A tryptophan, set on a strand among isoleucines and a phenylalanine, marks the site on our target, general stress protein 26 from an unclassified Aquimarina. Loops carrying prolines, serines and charged residues border this hydrophobic surface.

The target's sequence: MVKVTKNNIRNTIEEIQNAILITKLGYLPPHISLLQTKEFDNKGNIWFLSDKYSVCNQDLLISNEATLIYSKPESSYFLSLFGKGEIIDDPEKLEELYNEEDVTYVKKREKETLTAIKFEILKADYWDDLNRESNTIFTKDYLE

We start from a three-helix minibinder of 71 residues: IRERARRILARLDEVDVAGLPDDARDYYHQIRYESQYIYDNADDLTSTEDLDFVLIVNVRVFVFFQWLRAQ

This is the structural model for those sequences.
């Protein structure tokens, strides 16, 4: 039985508030950032607000490959999403994402450094919590 | 929380620490210490910030084992 499909991935992402973004892949230690999911759009991309000086933002400018982890406290599995993160500074999109979140916190950080991360999912896996078994949900096979 | 930390510690005890490169050994010691802290203090880790910390540590452990498998 496949526990997770594409629709189940959306449910998992929408249910879990915080995501862990892993950047600087291929290194130990990589960089790990805690980000709040702002949107999982109808094209299957995941959106976050970020700061242009943050570690994850700067890593993505150097290498856009990243891993995104979603896990519930009671779950014995990690939803692992491999993909590409793109930095978006389009004012219209930032305004859209900004208005859907805690205005007080973002306002205090000042808007001039605000950016967005658009995460394109290329592969989705579930891993057990001891990293011994995995189940690949899908792999995106595009000529891109 | 405490049972997951116990399982993680048991898994970390299986690692050949002496065989790790210096950077990986340092990382191993960090995640070992963090996992031990979570195990020892599990009943007190109840706030949102505490649960975020637990999640981050669990992900750091995951990263380590992913790296180890690739060696």
């Amino acid at each position: 039985m496949v526990k997770v499909t594409k629709n189940n991935i959306r449910n998992t992402i929408e249910e879990i508030q915080n995501a862990i973004l892993i950047t600087k892949l291929g290194y130990l230690p990589p960089h790990i950032s805690l980000l709040q999911t702002k949107e999982f759009d109808n094209k299957g991309n995941i959106w976050f607000l970020s700061d242009k000086y943050s570690v994850c933002n700067q890593d993505l400018l150097i290498s856009n490959e990243a891993t995104l982890i979603y896990s519930k406290p009671e779950s014995s599995y990690f939803l692992s999403l491999f993909g590409k993160g793109e930095i978006i500074d389009d004012p219209e999109k930032l305004e859209e994402l900004y208005n859907e979140e805690d205005v007080t916190y973002v306002k205090k950080r000042e808007k001039e450094t605000l950016t967005a991360i658009k995460f394109e999912i290329l592969k989705a896996d579930y891993w057990d919590d001891l990293n011994r078994e995995s189940n690949t949900i899908f792999t995106k096979d595009y000529l891109e | 929380i405490r049972e997951r930390a116990r399982r993680i510690l048991a898994r970390l005890d299986e690692v050949d620490v002496a065989g790790l490169p210096d950077d990986a050994r340092d990382y191993y010691h960090q995640i070992r210490y963090e996992s031990q802290y979570i195990y020892d203090n599990a009943d007190d880790l109840t706030s949102t910030e505490d649960l975020d910390f637990v999640l981050i540590v669990n992900v750091r452990v995951f990263v380590f084992f992913q790296w180890l498998r690739a060696q």

Every structure and binding outcome here is computed, and none is measured. Each candidate makes one swap in the parent, meaning the best binder so far, and only improvements are carried forward.

Q: With methionine in place of Ile1, which way does binding move?

A: Upward: predicted binding improves, and this candidate becomes the parent. Neither residue, at the binder's tip, holds a steady contact with the target, so the contacts leave the gain unexplained.

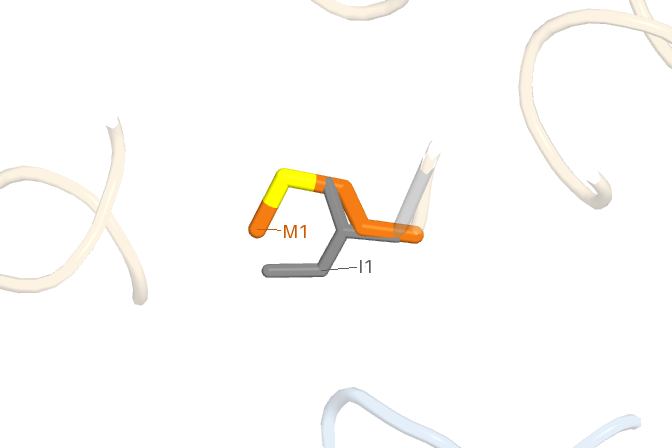
Methionine (orange) in place of Ile1 (gray), with no target residue (blue in these close-ups) near enough to draw. Here and below, any dashes link polar atoms that lie close in one sampled model; the text follows the consensus of the predictions, so the two can differ.

Q: What does glutamine in place of Arg7 do to affinity?

A: It leaves predicted affinity about unchanged. This first-helix arginine forms a salt bridge with the target's Asp129 and rests against its Leu130, while glutamine only grazes the leucine. That bridge seems dispensable.

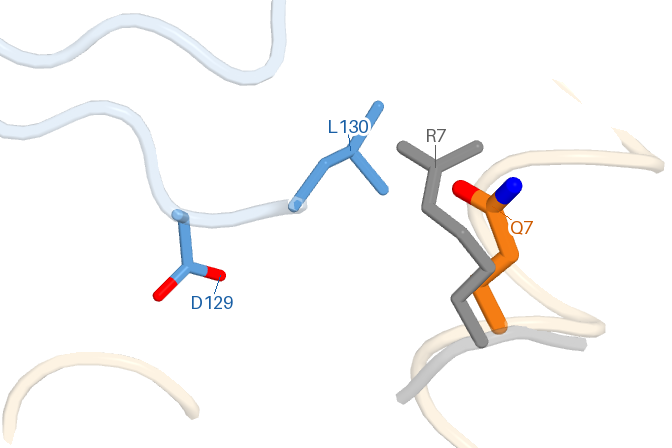
Glutamine in place of Arg7, beside target Asp129 and Leu130.

Q: Is the candidate with serine in place of Ala24 worse than the parent?

A: No, it is modelled as equivalent. Both small side chains merely brush the target's Leu28 from the second helix, so a hydroxyl probably has little to act on.

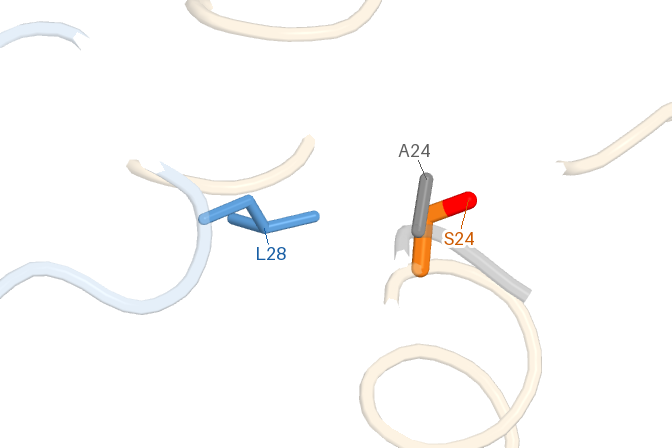
Serine in place of Ala24, beside target Leu28.

Q: Which way does lysine in place of Phe65 shift binding?

A: Neither way, by prediction. On the third helix, phenylalanine lies against the target's Asn131 and hydrogen-bonds to it through the backbone. Lysine instead pairs with target Asp129, apparently an even trade.

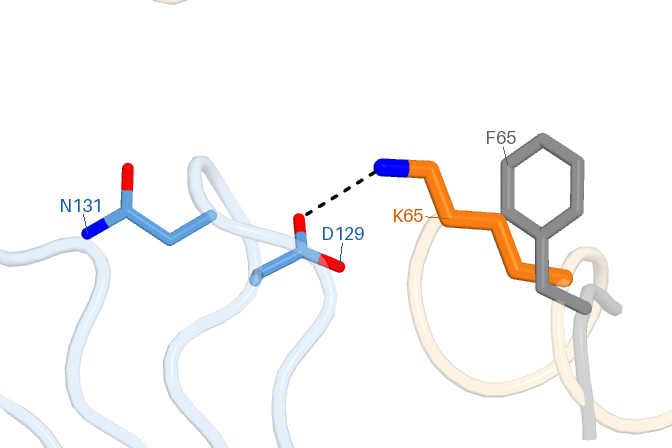
Lysine in place of Phe65, with target Asp129 and Asn131.

Q: And what does leucine in place of Phe65 do to affinity?

A: Computed affinity stays about level. Leucine keeps both interactions with target Asn131 and adds target Leu130, while the binder's Arg11 and Gln66 lose some packing. Position 65 seems not to need a ring.

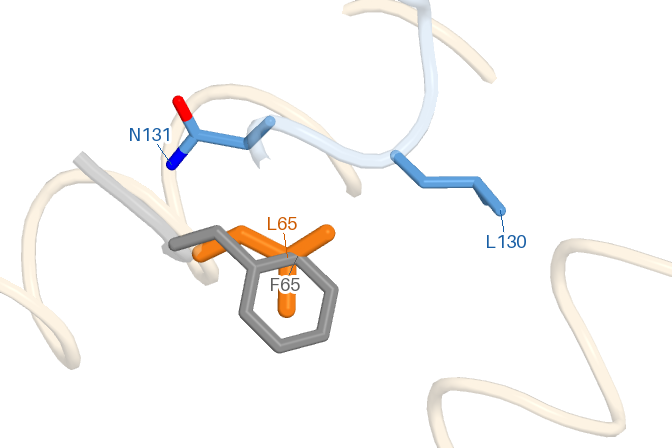
Leucine in place of Phe65, with target Leu130 and Asn131.

Q: Does histidine in place of Arg4 make a worse binder?

A: No, it is predicted to be better, and histidine joins Met1 in the parent. The first-helix arginine bonds to the target's Ser75 backbone and pairs with its Asp129; histidine nestles against target Ser76 and Leu130. The binder's Arg11 takes over the bridge to Asp129, though its Val59 leaves target Ile22. A less charged residue may suit this spot among the helix's other arginines.

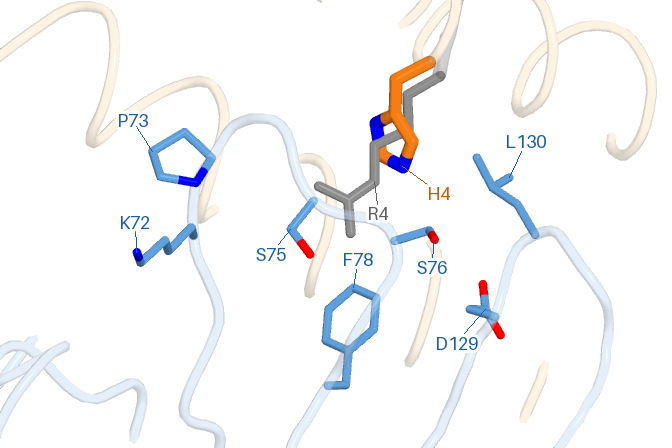
Histidine in place of Arg4, with target residues including Ser75, Ser76, Asp129 and Leu130.

Q: In which direction does binding go with lysine in place of Arg11?

A: Downward: modelled binding deteriorates. Arginine engages both the charge and the backbone of target Asp129, and lies against target Arg132 despite their like charges. Lysine hardly reaches either, and the binder's Glu14 loses its bridge to Arg132. Positive charge alone appears insufficient.

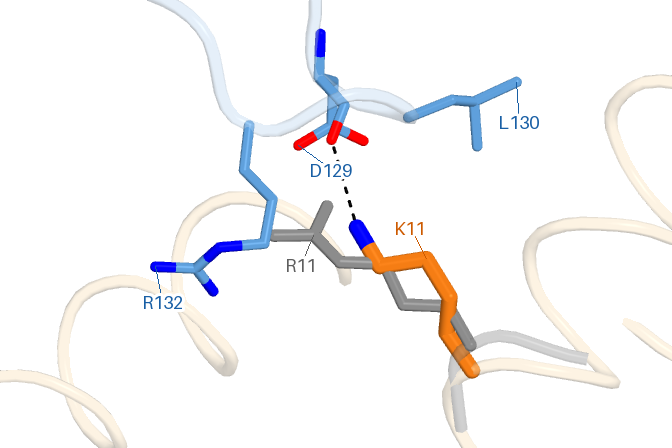
Lysine in place of Arg11, near target Asp129, Leu130 and Arg132.

Q: How does phenylalanine in place of Leu51 affect affinity?

A: It lowers predicted affinity. Both third-helix residues sit against the target's Pro73, so the contacts offer no clear reason.

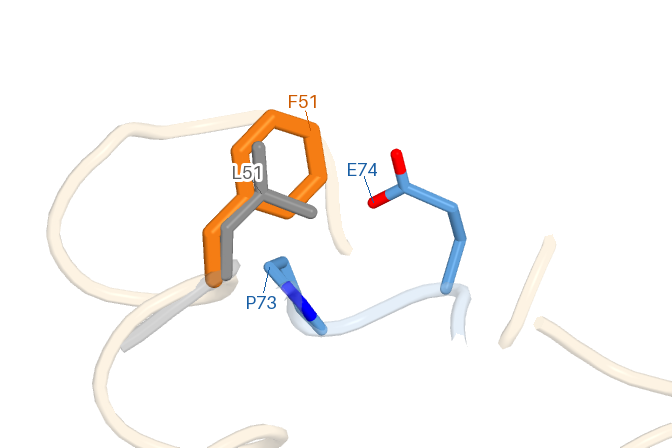
Phenylalanine in place of Leu51, near target Pro73 and Glu74.

Q: Is binding worse with alanine in place of Val59?

A: No, it is computed to be equivalent. This third-helix position keeps target Ile20 and exchanges target Ile69 for Ile32, which the binder's Arg60 now also meets. Other contacts shift, and the bridge from binder Arg11 to target Asp129 goes. Gains and losses may cancel.

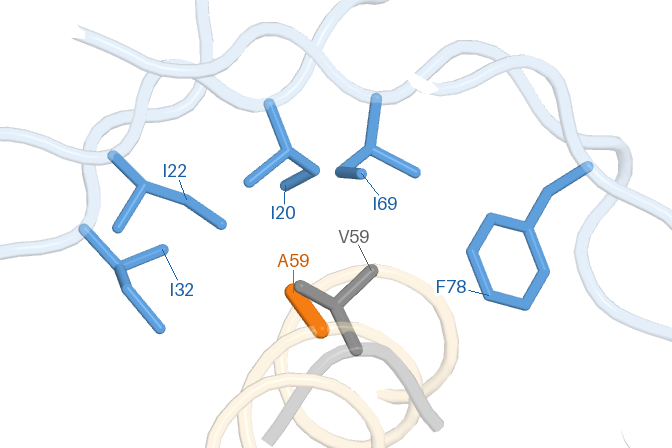
Alanine in place of Val59, among target Ile20, Ile22, Ile32, Ile69 and Phe78.

Q: Where does aspartate in place of Leu55 take binding?

A: Steeply downward in the prediction. From the third helix, leucine fits against the target's Ile20, Ser71 and Pro73; aspartate scarcely meets Ile20. The binder's Val54 and Asn58 also lose hold of Pro73. The likely cost is lost packing, plus a charge stranded on a greasy surface.

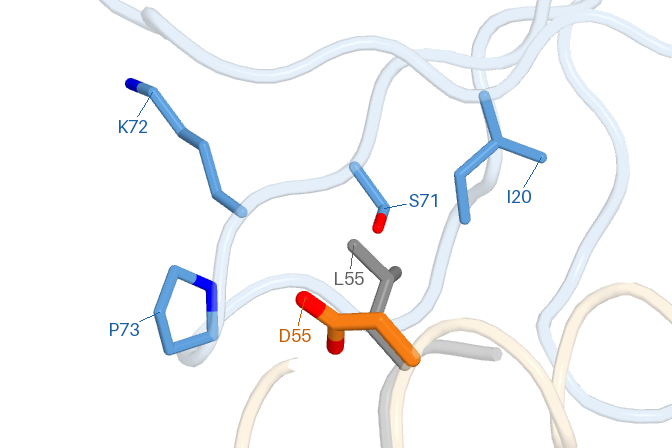
Aspartate in place of Leu55, with target Ile20, Ser71, Lys72 and Pro73.

Q: What happens to affinity with tyrosine in place of Glu14?

A: It is expected to fall. The first-helix glutamate forms a salt bridge with target Arg132, whereas tyrosine finds no lasting partner, suggesting that the charge pair matters.

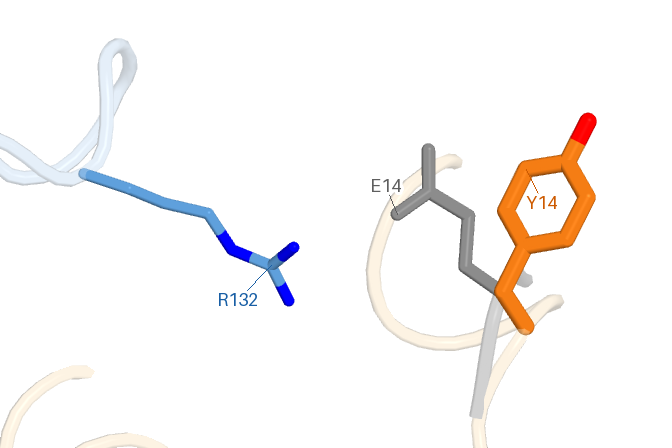
Tyrosine in place of Glu14, near target Arg132.

Q: Is the candidate with glutamine in place of Arg11 worse than the parent?

A: Yes, it is predicted to be worse. Glutamine still touches target Arg132 and bonds to the target's Leu130 backbone, but gives up Asp129, which binder His4 picks up. As with lysine, binder Glu14 loses its bridge, so arginine's broad, flat end may organize this polar cluster.

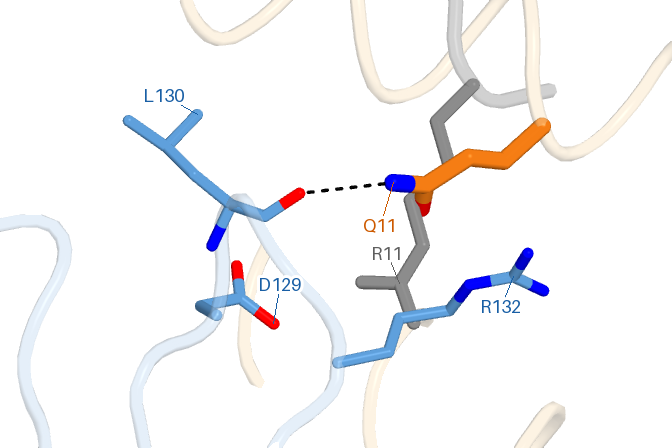
Glutamine in place of Arg11, near target Asp129, Leu130 and Arg132.

Q: Does methionine in place of His4 move binding up or down?

A: Predicted binding holds about steady, so histidine stays. Methionine keeps the contacts with target Ser76 and Leu130 and adds Ser75. Packing, more than anything peculiar to histidine, seems to serve here.

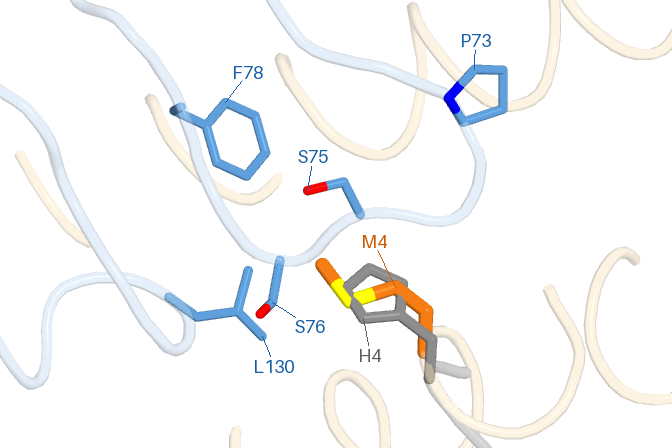
Methionine in place of His4, with target residues including Ser75, Ser76 and Leu130.

Q: What does isoleucine in place of Asp52 do to affinity?

A: It lowers computed affinity. The third-helix aspartate rests on target Leu34, while isoleucine only skims that residue and target Asn18, and binder Val54 parts from target Pro73. Fit may count for more than hydrophobicity here.

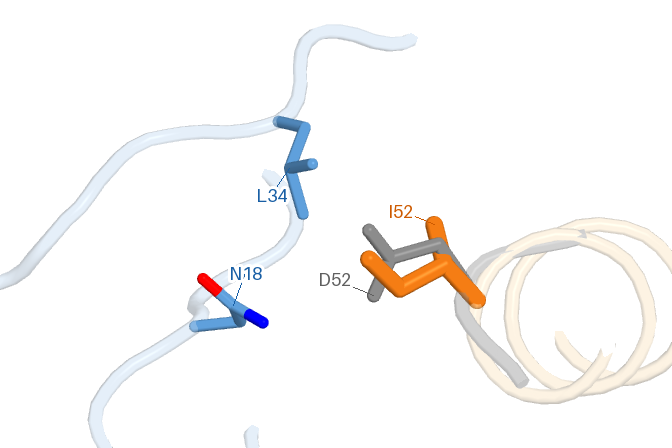
Isoleucine in place of Asp52, beside target Asn18 and Leu34.

Q: Is binding poorer with serine in place of Glu14?

A: Yes, it is modelled as poorer. The bridge to target Arg132 disappears with nothing to replace it. A small and a large neutral residue both fall short, which points to the missing charge.

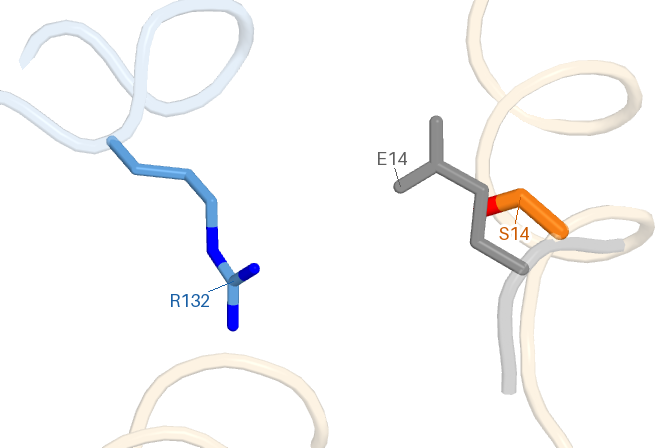
Serine in place of Glu14, near target Arg132.

Q: Which way does binding go with tyrosine in place of Phe62?

A: Downward, by prediction. Both rings reach from the third helix to the target's Ile69, Phe78 and Trp127. Tyrosine gains a hydrogen bond to target Ser80 and loses touch with Asp129. Perhaps the bond cannot repay the cost of burying a hydroxyl.

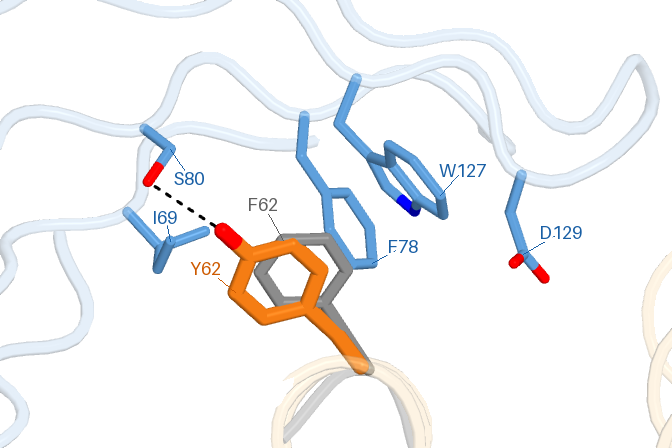
Tyrosine in place of Phe62, among target Ile69, Phe78, Ser80, Trp127 and Asp129.

Q: How does glutamine in place of Asn58 affect affinity?

A: It raises predicted affinity greatly, and the swap is kept. The third-helix asparagine bonds only to the backbone of target Pro73. Glutamine hydrogen-bonds to the target's Ser71 and the backbone of its Lys72, Glu74 and Ser75, while lying against Pro73 and Phe78. One extra methylene plausibly carries the amide far enough to engage the loop.

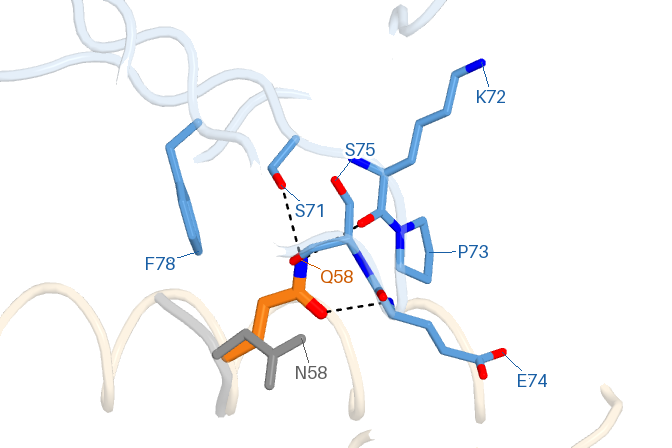
Glutamine in place of Asn58, with target Ser71 through Ser75 and Phe78.

The best design overall carries Met1, His4 and Gln58, and is predicted to bind far better than the start, with a confidently modelled interface: MREHARRILARLDEVDVAGLPDDARDYYHQIRYESQYIYDNADDLTSTEDLDFVLIVQVRVFVFFQWLRAQ

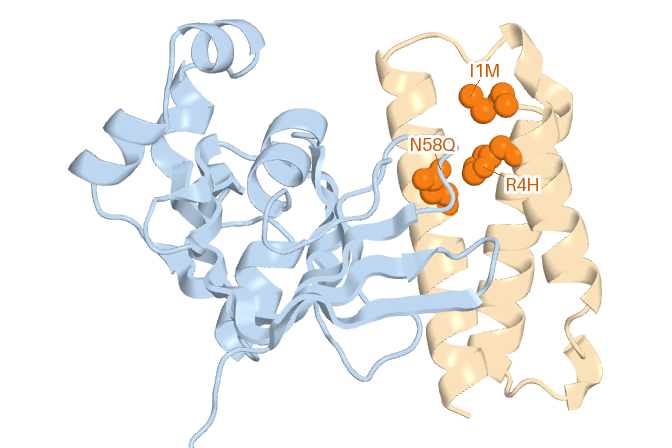
The final complex, with the target pale blue, the binder pale orange and the changed side chains as orange spheres.

So what does this target want? The predictions favor a third helix with a hydrophobic face, notably Leu55 against target Ile20 and Phe62 against target Ile69, Phe78 and Trp127. Between them, they favor glutamine at 58 to bond with the target's loop from Ser71 to Ser75. On the first helix, they favor Arg11 and Glu14 opposite the target's Asp129 and Arg132, and histidine or methionine at 4. Methionine is preferred at 1, where it touches target Glu74 in the final model.

Binder positions 7, 24, 59 and 65 tolerate the swaps tried. The predictions argue most strongly against aspartate at 55, and also against phenylalanine at 51, isoleucine at 52, tyrosine at 62, lysine or glutamine at 11, and losing the negative charge at 14.